The target here is a helicase-associated domain-containing protein from the marine alga Emiliania huxleyi, possibly just one domain of it, and the binder is an antibody Fv with a heavy chain (H:) and a light chain (L:). Everything below, structures and outcomes alike, is computed; nothing has been measured in an assay.

Target sequence: RWASRQRMLRRTGALSDSMVDELDELGFVWDPLMHAWEQRLEELEAFAAENGHASPPVDYAQSPGLPAWVARQRVLHKRGELLSARREALEQLGFEFDPSSAKWEQ

The site is mostly helical and rich in acid. Target residues D21, D24, E25, E38, E42, E43, E45, E88 and E91 all lie in it, with smaller or greasier patches around A46, A49, L41 and L93. Binder residues always carry a chain prefix below, target residues never do, and numbering simply runs along each chain.

Starting binder, VH then VL: VH: EVQLLESGGRLVQPGGSLTLSCAASGFRIRGRRMSWLRQAPGKGLEWVSGITGYGNITYYAASVKGRFTISRDNSKNTLYLQMNSLTADDTAVYYCAKGEDYFLPILSFGYWGQGTLVTVSS VL: DIQMTQSPSTLSASVGDRVNITCRASQSINKWLAWYQQKPGKAPKFLMYKASTLNTGVPSRFSGSGSGTEFTLTISSLQPDDFATYYCQHTTIYPITFGQGTKVEIK

Predicted starting complex, target first:
């Protein structure tokens, strides 16, 4: 409740620069959805470094939620709703937005 | 202002061990990708090790894997490199480097410390 | 692992010259390439990312081009401050690797 208020105050410009700095030093998460997204990106990065591609199998035990998250990024991209910075981060890892086409070419 | 300050480099005998520290100021290392790099005298740049911001997933160059350990202490805002089984090939200036902000480019090095010299010699 | 190869290893040039440095990757890295400048006794300085995007504060005489496996750093009119060693680096996946460097010297 309090955390949501601080985020709202920052978005509206009502939070002082000194308060923003203090919350940053305490590890305050300004965007909880961004934090969760970055954790999934790190998991995909680890998969890609180990396996040479960025398409985890549906039964990936090391990170069971990762395949579903990957599928959601593909859906968002198809709809034109994937933020450009997120699309680029996925592209940097060799992410395949259309796995049917990639399988054919392998 | 982002600043990175490496310390702990010194002369060490072959087979020895050493811990390097990197004190960060002007930003919190929590949530940030951090790396160690090195440069042997008269040679090019070599990436040594990296650690991710949230999952603390660690990566190593083949030349140091199994001998070096990267770690961080977010409460001290400090990055570490534990180096074991040192050889003459590990002689270099070691740099601490900050990756860019959490989007892009995720594996580039926008900020570097001044370096700390490790010499491995009999 | 991705291997990065630079050419030439050393380049002699005069102030005002146009300078080109080539970087080749052992496999496609799309546009995911960074360039660094390093002067003796100093840490590297981040110049450029995504093959052609200048980092903040980098003079416009620096430009980059290329994609896939071959990339070029260009200095359109070399200045005294530009005599340094330049490194390319892929920014795709771990492990990270650099080119061996290109030293730009006064002719």
């Amino acid at each position: 409740r309090w955390a949501s208020r601080q985020r709202m105050l920052r978005r509206t410009g009502a939070l002082s620069d000194s308060m923003v700095d203090e919350l940053d030093e305490l590890g305050f998460v300004w965007d909880p959805l961004m934090h969760a997204w970055e954790q999934r990106l790190e998991e995909l990065e680890a998969f890609a470094a180990e396996n040479g591609h960025a398409s985890p199998p549906v039964d990936y035990a090391q990170s069971p939620g990762l395949p579903a998250w990957v599928a959601r990024q593909r859906v968002l991209h198809k709809r034109g709703e994937l933020l450009s910075a997120r699309r680029e981060a996925l592209e940097q890892l060799g992410f395949e937005f259309d796995p049917s086409s990639a399988k054919w070419e392998q | 202002e982002v600043q990175l300050l490496e310390s702990g480099g010194r002369l060490v005998q072959p087979g020895g061990s050493l811990t390097l520290s990197c004190a960060a100021s002007g930003f919190r290392i929590r949530g940030r990708r951090m790396s160690w790099l090195r440069q042997a005298p008269g040679k090019g740049l070599e990436w040594v090790s990296g650690i991710t911001g949230y999952g603390n997933i660690t990566y190593y160059a083949a030349s140091v894997k199994g001998r070096f350990t990267i770690s961080r202490d977010n409460s001290k805002n400090t990055l570490y490199l534990q180096m074991n089984s040192l050889t003459a090939d590990d002689t270099a200036v070691y740099y601490c480097a900050k990756g860019e902000d959490y989007f892009l480019p995720i594996l580039s090095f926008g900020y570097w410390g001044q370096g700390t010299l490790v010499t491995v010699s009999s | 692992d991705i291997q990065m190869t630079q050419s030439p290893s050393t380049l002699s040039a005069s102030v005002g010259d146009r300078v080109n440095i080539t970087c080749r990757a052992s496999q496609s890295i799309n546009k995911w390439l960074a360039w660094y400048q390093q002067k003796p006794g100093k840490a590297p300085k981040f110049l450029m990312y995504k093959a052609s995007t200048l980092n903040t504060g980098v003079p416009s005489r620096f430009s980059g081009s290329g994609s896939g496996t071959e990339f070029t750093l260009t200095i359109s009119s070399l200045q005294p401050d530009d005599f340094a060693t330049y490194y390319c680096q892929h920014t795709t996946i771990y492990p990270i690797t650099f080119g061996q460097g290109t030293k730009v010297e006064i002719k």

In the starting model, CDR-H2 lies along the helix around E42, with H:Y54 packing on H35, E38, Q39 and E42. H:R33 forms a salt bridge with E45. On the other side, L:K31 and L:K50 both pair with E88, and L:W32 packs on E88, E91 and Q92. CDR-H3 adds contacts from H:Y102, H:F103 and H:L104. This design is the first baseline.

The first candidate is H:T52N, in CDR-H2. T52 hydrogen-bonds to E42 and packs on it. Note: H:T52N is expected to leave the complex with the target unchanged, so the baseline stays. N52 makes the same two contacts with E42. Both side chains are small and polar, which probably explains the tie, even though a few neighboring contacts come and go.

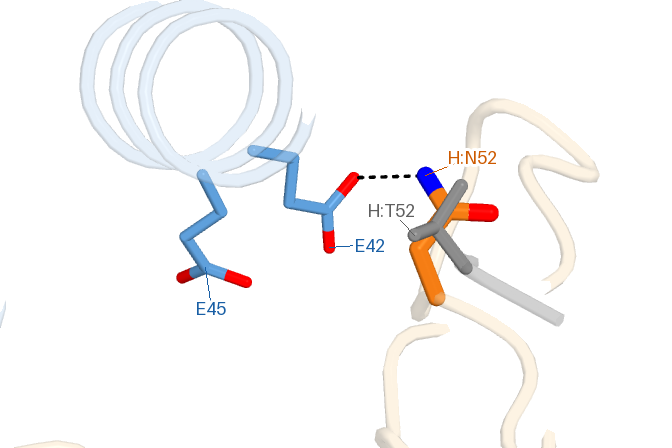
Close-up of H:T52N, with the old side chain in gray, the new one in orange and target residues E42 and E45 in blue. These views use one predicted model apiece and draw its polar contacts as dashes; the discussion ignores those that don't recur across predictions.

Next is H:L104I, in CDR-H3, where L104 packs on E88 and A89. Versus the running best, H:L104I is predicted to bind equally well, and the baseline is kept. I104 has no steady contact with the target. Perhaps the greasy contact it gives up, partly against a charged residue, was worth little.

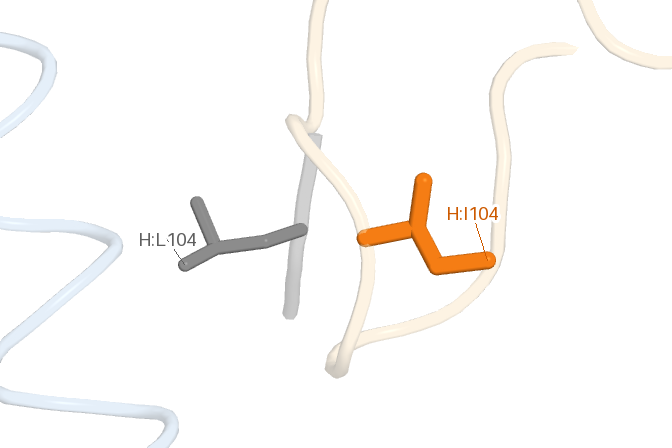
Close-up of H:L104I, with the old binder laid onto the new pose and no target residue close enough to be drawn.

The same position gets a larger, aromatic side chain in H:L104F, again replacing a leucine that packs on E88 and A89. Record: substitution set H:L104F; predicted standing against the running best: matches it. The baseline doesn't move. F104 doesn't settle into a steady contact either, though H:R30 picks up a hydrogen bond to the backbone of D24. Extra hydrophobic size seems to find no use here.

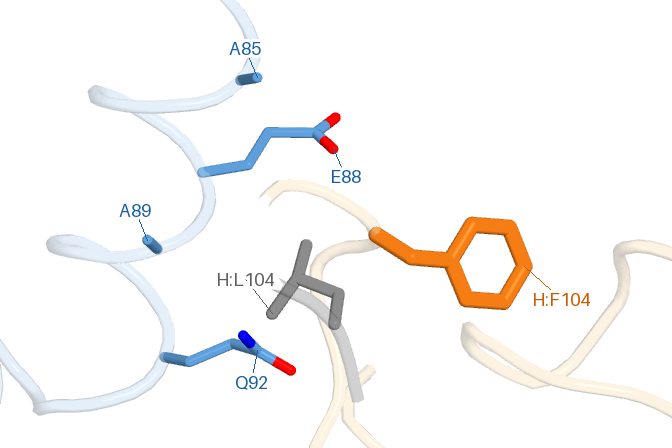
Close-up of H:L104F with target residues A85, E88, A89 and Q92.

Over on the light chain, the candidate is L:K50Y in CDR-L2. K50 forms a salt bridge with E88. The mutation may render the binder, relative to the running best, less potent at binding the target, so it is dropped. Y50 has no steady target contact, the modelled pose shifts, and the neighboring salt bridge from L:K31 to E88 disappears too. The likely reason is lost charge pairing: tyrosine is neutral and can't replace lysine opposite a glutamate.

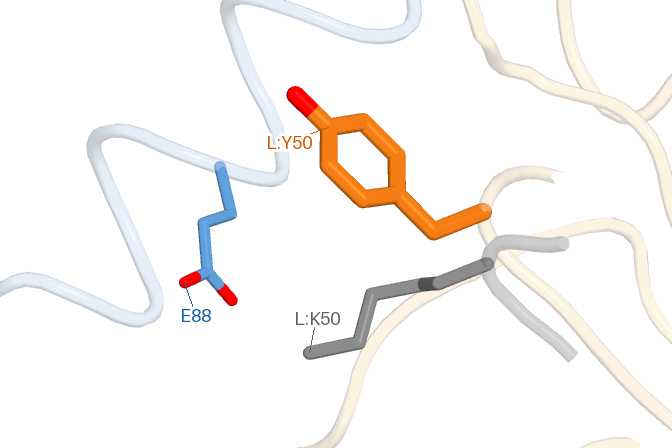
Close-up of L:K50Y with target residue E88.

Back in CDR-H2, the candidate is H:G55K. G55 has no side chain to offer, and its one contact is a backbone hydrogen bond to E42. According to the prediction, the H:G55K variant binds the target better than the running best, and it becomes the new baseline. K55 keeps the backbone bond, packs on Q39, E42 and E43, and adds a salt bridge with E43. A long, positive side chain plausibly suits this acidic stretch. The gain comes even though the L:K31 salt bridge with E88 and the L:Y94 packing on E45 are lost.

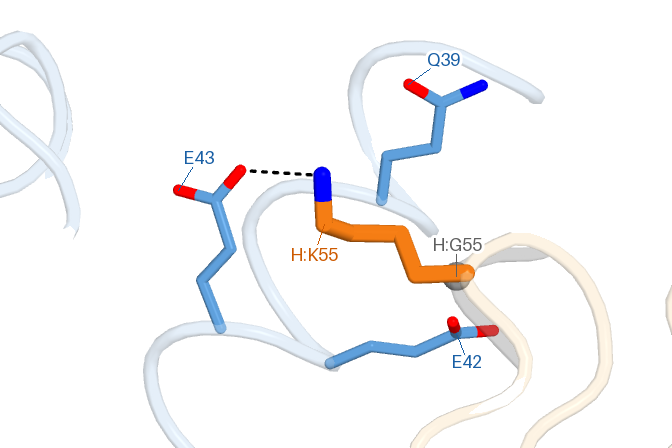
Close-up of H:G55K, with the old binder laid onto the new pose and target residues Q39, E42 and E43.

With K55 now in the baseline, the next candidate changes that same residue: H:K55S. The lysine's contacts are the ones just described, including the E43 salt bridge. When H:K55S is introduced, the complex with the target is predicted to be weaker, and K55 stays. S55 retains the backbone hydrogen bond to E42 and adds another hydrogen bond to E42, but it no longer reaches Q39 or E43. Serine is short and uncharged, so the lost salt bridge and packing probably outweigh the new bond.

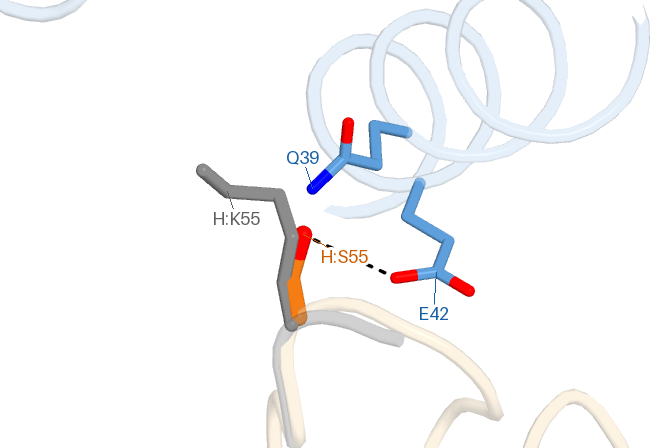
Close-up of H:K55S, with the old binder laid onto the new pose and target residues Q39 and E42.

Position 52 comes up again with H:T52S. T52 still hydrogen-bonds to E42 and packs on it. Note: H:T52S is expected to strengthen the complex with the target, and it is carried forward, so the baseline now has S52 and K55. Yet S52 makes the same listed contacts with E42 as threonine did, and the one other change is a loss, H:F103 packing on A85. The contacts don't explain this gain.

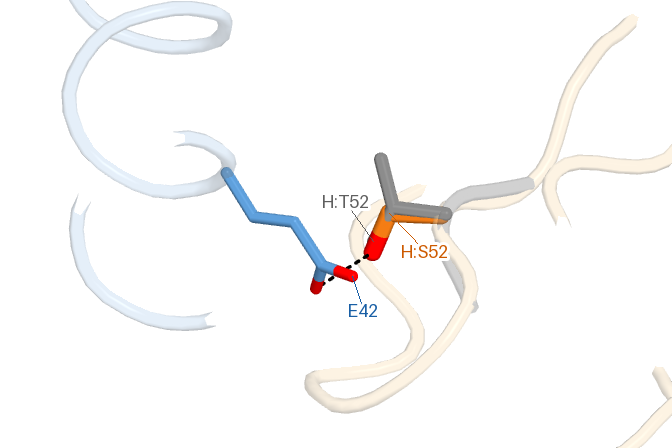
Close-up of H:T52S, with the old binder laid onto the new pose and target residue E42.

The next candidate, H:Y102I, is in CDR-H3. In the current baseline Y102 only grazes A85. Versus the running best, H:Y102I is predicted to bind equally well, and the baseline holds. I102 has no steady target contact, while H:Y54 gains a hydrogen bond to E38 and H:R30 packs on G27. Swapping a side chain that was contributing so little probably costs little.

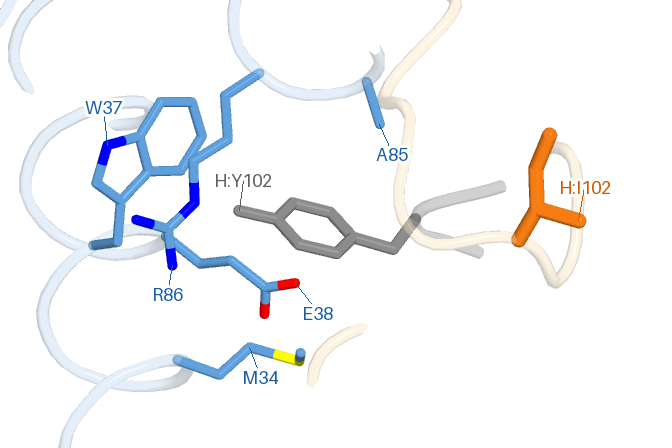
Close-up of H:Y102I with target residues M34, W37, E38, A85 and R86.

H:I106V trims a greasy CDR-H3 side chain slightly. I106 makes a hydrogen bond to Q92 through its backbone. Record: substitution set H:I106V; predicted standing against the running best: matches it. No change is adopted. V106 has only a marginal touch on Q92, and L:W32 loses its packing on E88, but H:Y54 gains a bond to E38 and H:F103 packs on A85. Those gains and losses may offset one another.

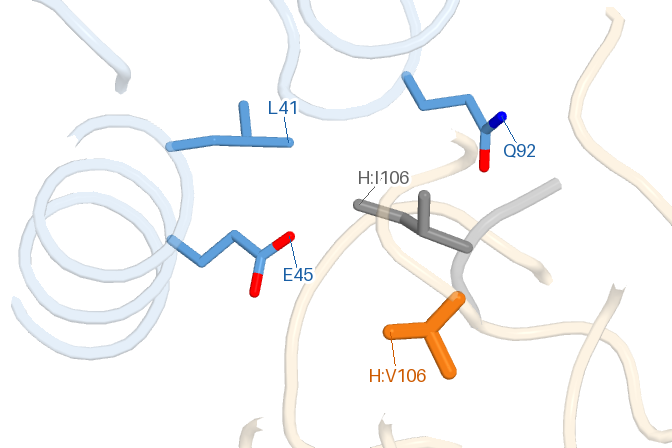
Close-up of H:I106V with target residues L41, E45 and Q92.

H:Y54F removes just a hydroxyl from CDR-H2. Y54 packs on H35, E38, Q39 and E42, and its backbone hydrogen-bonds to E42. The mutation may render the binder, relative to the running best, equally potent at binding the target, and Y54 remains. F54 reproduces every one of those contacts. The shared aromatic ring seems to matter more here than the hydroxyl.

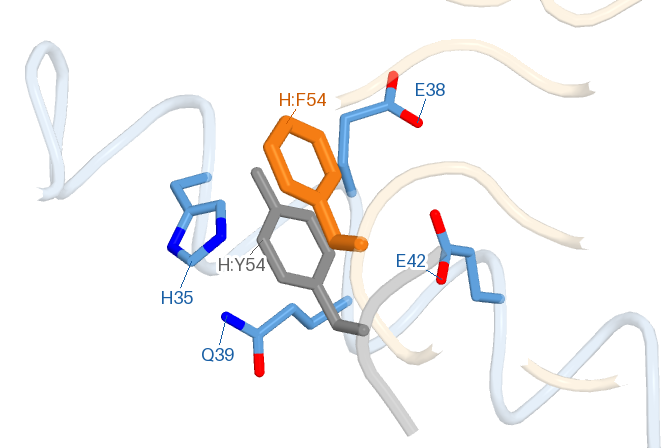
Close-up of H:Y54F with target residues H35, E38, Q39 and E42.

On the light chain, L:T92G strips a CDR-L3 side chain that has only slight contact with Q92 and L93. According to the prediction, the L:T92G variant binds the target no differently from the running best, so T92 stays. G92 has the same slight contact, and H:I106 now packs on A89 and Q92. The threonine side chain evidently wasn't adding much in the model.

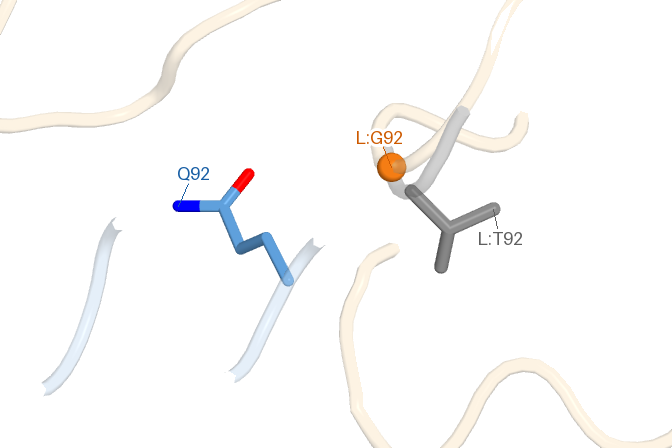
Close-up of L:T92G with target residue Q92.

H:I106M puts a longer, flexible hydrophobic side chain where I106 had only its backbone bond to Q92. When H:I106M is introduced, the complex with the target is predicted to be no different, and the baseline is unchanged. M106 keeps that bond and packs on L41, A89, Q92 and L93, while H:R28 stops packing on D24. More greasy contact doesn't translate into a better rank, and the contacts alone don't say why.

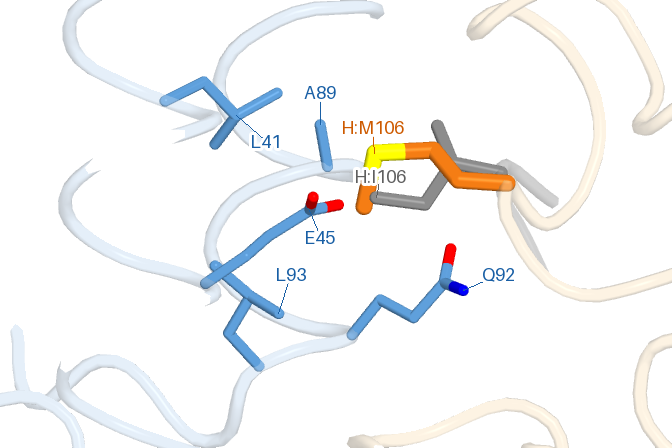
Close-up of H:I106M with target residues L41, E45, A89, Q92 and L93.

In CDR-H1, the candidate is H:R28Y. R28 packs on D21 and D24 and forms a salt bridge with E25. Note: H:R28Y is expected to leave the complex with the target unchanged, so R28 is retained. Y28 merely brushes D24 and E25. Losing a salt bridge would normally look costly, so this tie isn't explained by the contacts; perhaps this one contributes little.

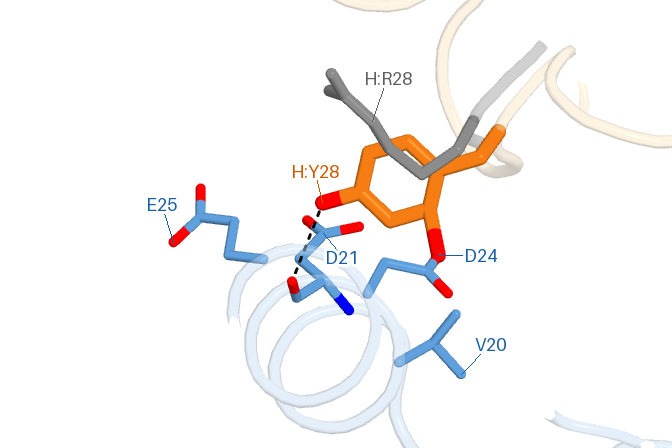
Close-up of H:R28Y with target residues V20, D21, D24 and E25.

H:I106T tries a polar side chain at the position whose backbone bonds to Q92. Versus the running best, H:I106T is predicted to bind equally well, and I106 stays in place. T106 touches Q92 only lightly and lacks the steady backbone bond. As with valine, the model seems to tolerate that loss.

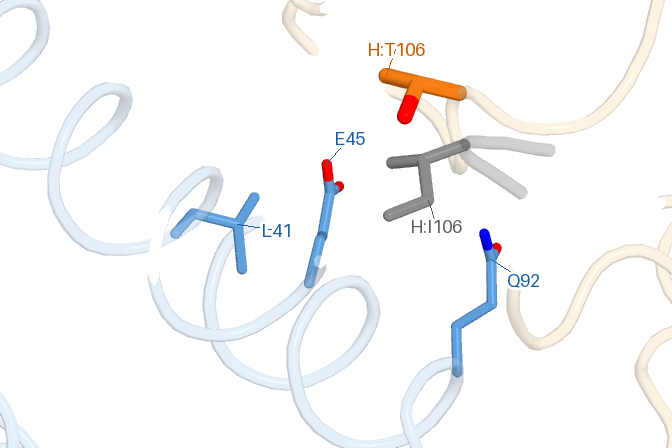
Close-up of H:I106T with target residues L41, E45 and Q92.

H:R30K swaps one positive side chain for another in CDR-H1, where R30 has just a weak contact with D24. Record: substitution set H:R30K; predicted standing against the running best: matches it. The arginine is kept. K30 has no steady contact, and packing by H:R28 on D24 and L:W32 on E88 drops out. The charge is conserved and the original contact was slight, which fits a tie.

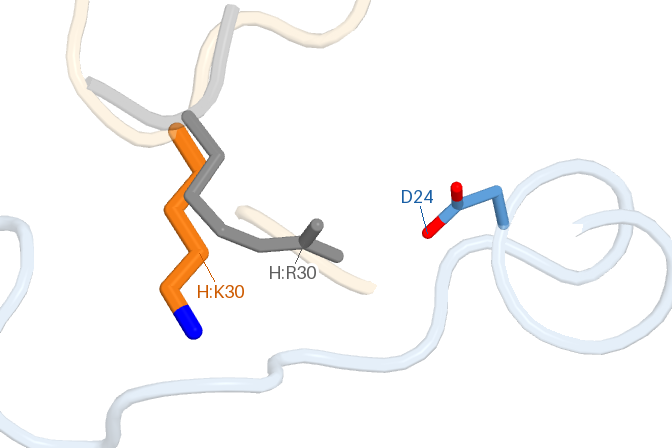
Close-up of H:R30K with target residue D24.

L:T91V replaces a polar CDR-L3 side chain that lies lightly against Q92. The mutation may render the binder, relative to the running best, equally potent at binding the target, and T91 stays. V91 forms a backbone hydrogen bond to Q92. Since that bond comes from the backbone, it doesn't depend on a polar side chain.

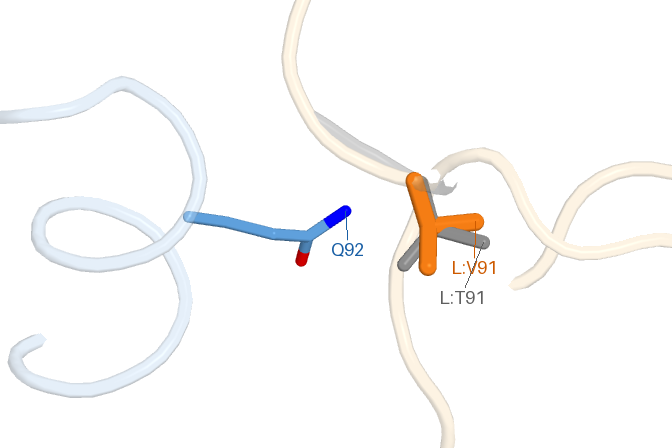
Close-up of L:T91V with target residue Q92.

H:P105T, in CDR-H3, replaces a proline that scarcely contacts Q92. According to the prediction, the H:P105T variant binds the target no differently from the running best, so the proline is kept. T105 does hydrogen-bond to Q92, and H:Y102 and H:I106 gain packing nearby. One more polar contact at this edge of the site apparently adds little.

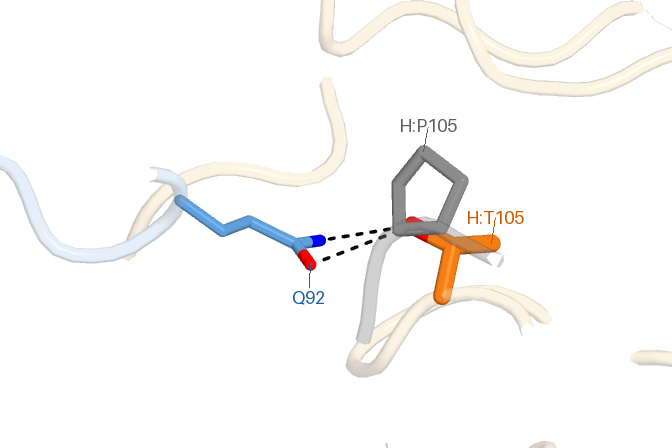
Close-up of H:P105T with target residue Q92.

That leaves the baseline with H:G55K and H:T52S as the best design overall, predicted to rank far better than the starting binder, with a confident modelled interface.

Final binder, VH then VL: VH: EVQLLESGGRLVQPGGSLTLSCAASGFRIRGRRMSWLRQAPGKGLEWVSGISGYKNITYYAASVKGRFTISRDNSKNTLYLQMNSLTADDTAVYYCAKGEDYFLPILSFGYWGQGTLVTVSS VL: DIQMTQSPSTLSASVGDRVNITCRASQSINKWLAWYQQKPGKAPKFLMYKASTLNTGVPSRFSGSGSGTEFTLTISSLQPDDFATYYCQHTTIYPITFGQGTKVEIK

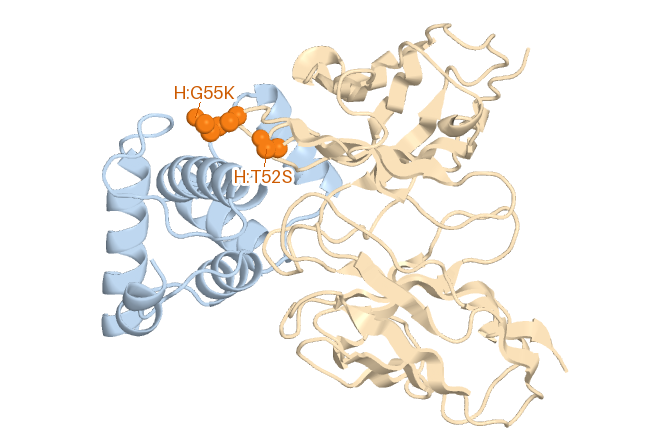
The whole final complex, with the target in pale blue, the binder in pale orange and the side chains that differ from the start as orange spheres.

So what does this target want? The predictions favor positive side chains placed against its acids. H:55 is the clearest case: lysine there pairs with E43, and both glycine and serine rank lower. L:50 also favors lysine, facing E88, and tyrosine is a poor replacement. H:R33 pairs with E45 in the final model, but it was never varied, so its value is untested. Not every charge counts equally, since H:28 accepts tyrosine without a predicted penalty.

Around E42, H:52 suits a small polar residue. Serine ranks above threonine for reasons the contacts don't show, and asparagine only ties with threonine, in the earlier background without K55. H:54 wants an aromatic ring, with or without the hydroxyl. L:W32 supplies another aromatic surface against E88, E91 and Q92, though it too is untested.

CDR-H3 looks forgiving at the positions tried: 102, 104, 105 and 106 all accept changes without a predicted gain or loss. What to avoid is giving up the lysines at H:55 or L:50, and, as general chemistry, putting acidic side chains against this acidic surface. Also watch H:R32, which lies near the target's own R10, where like charges may repel. And don't judge a mutation by its contact count: several here gain contacts and still only tie.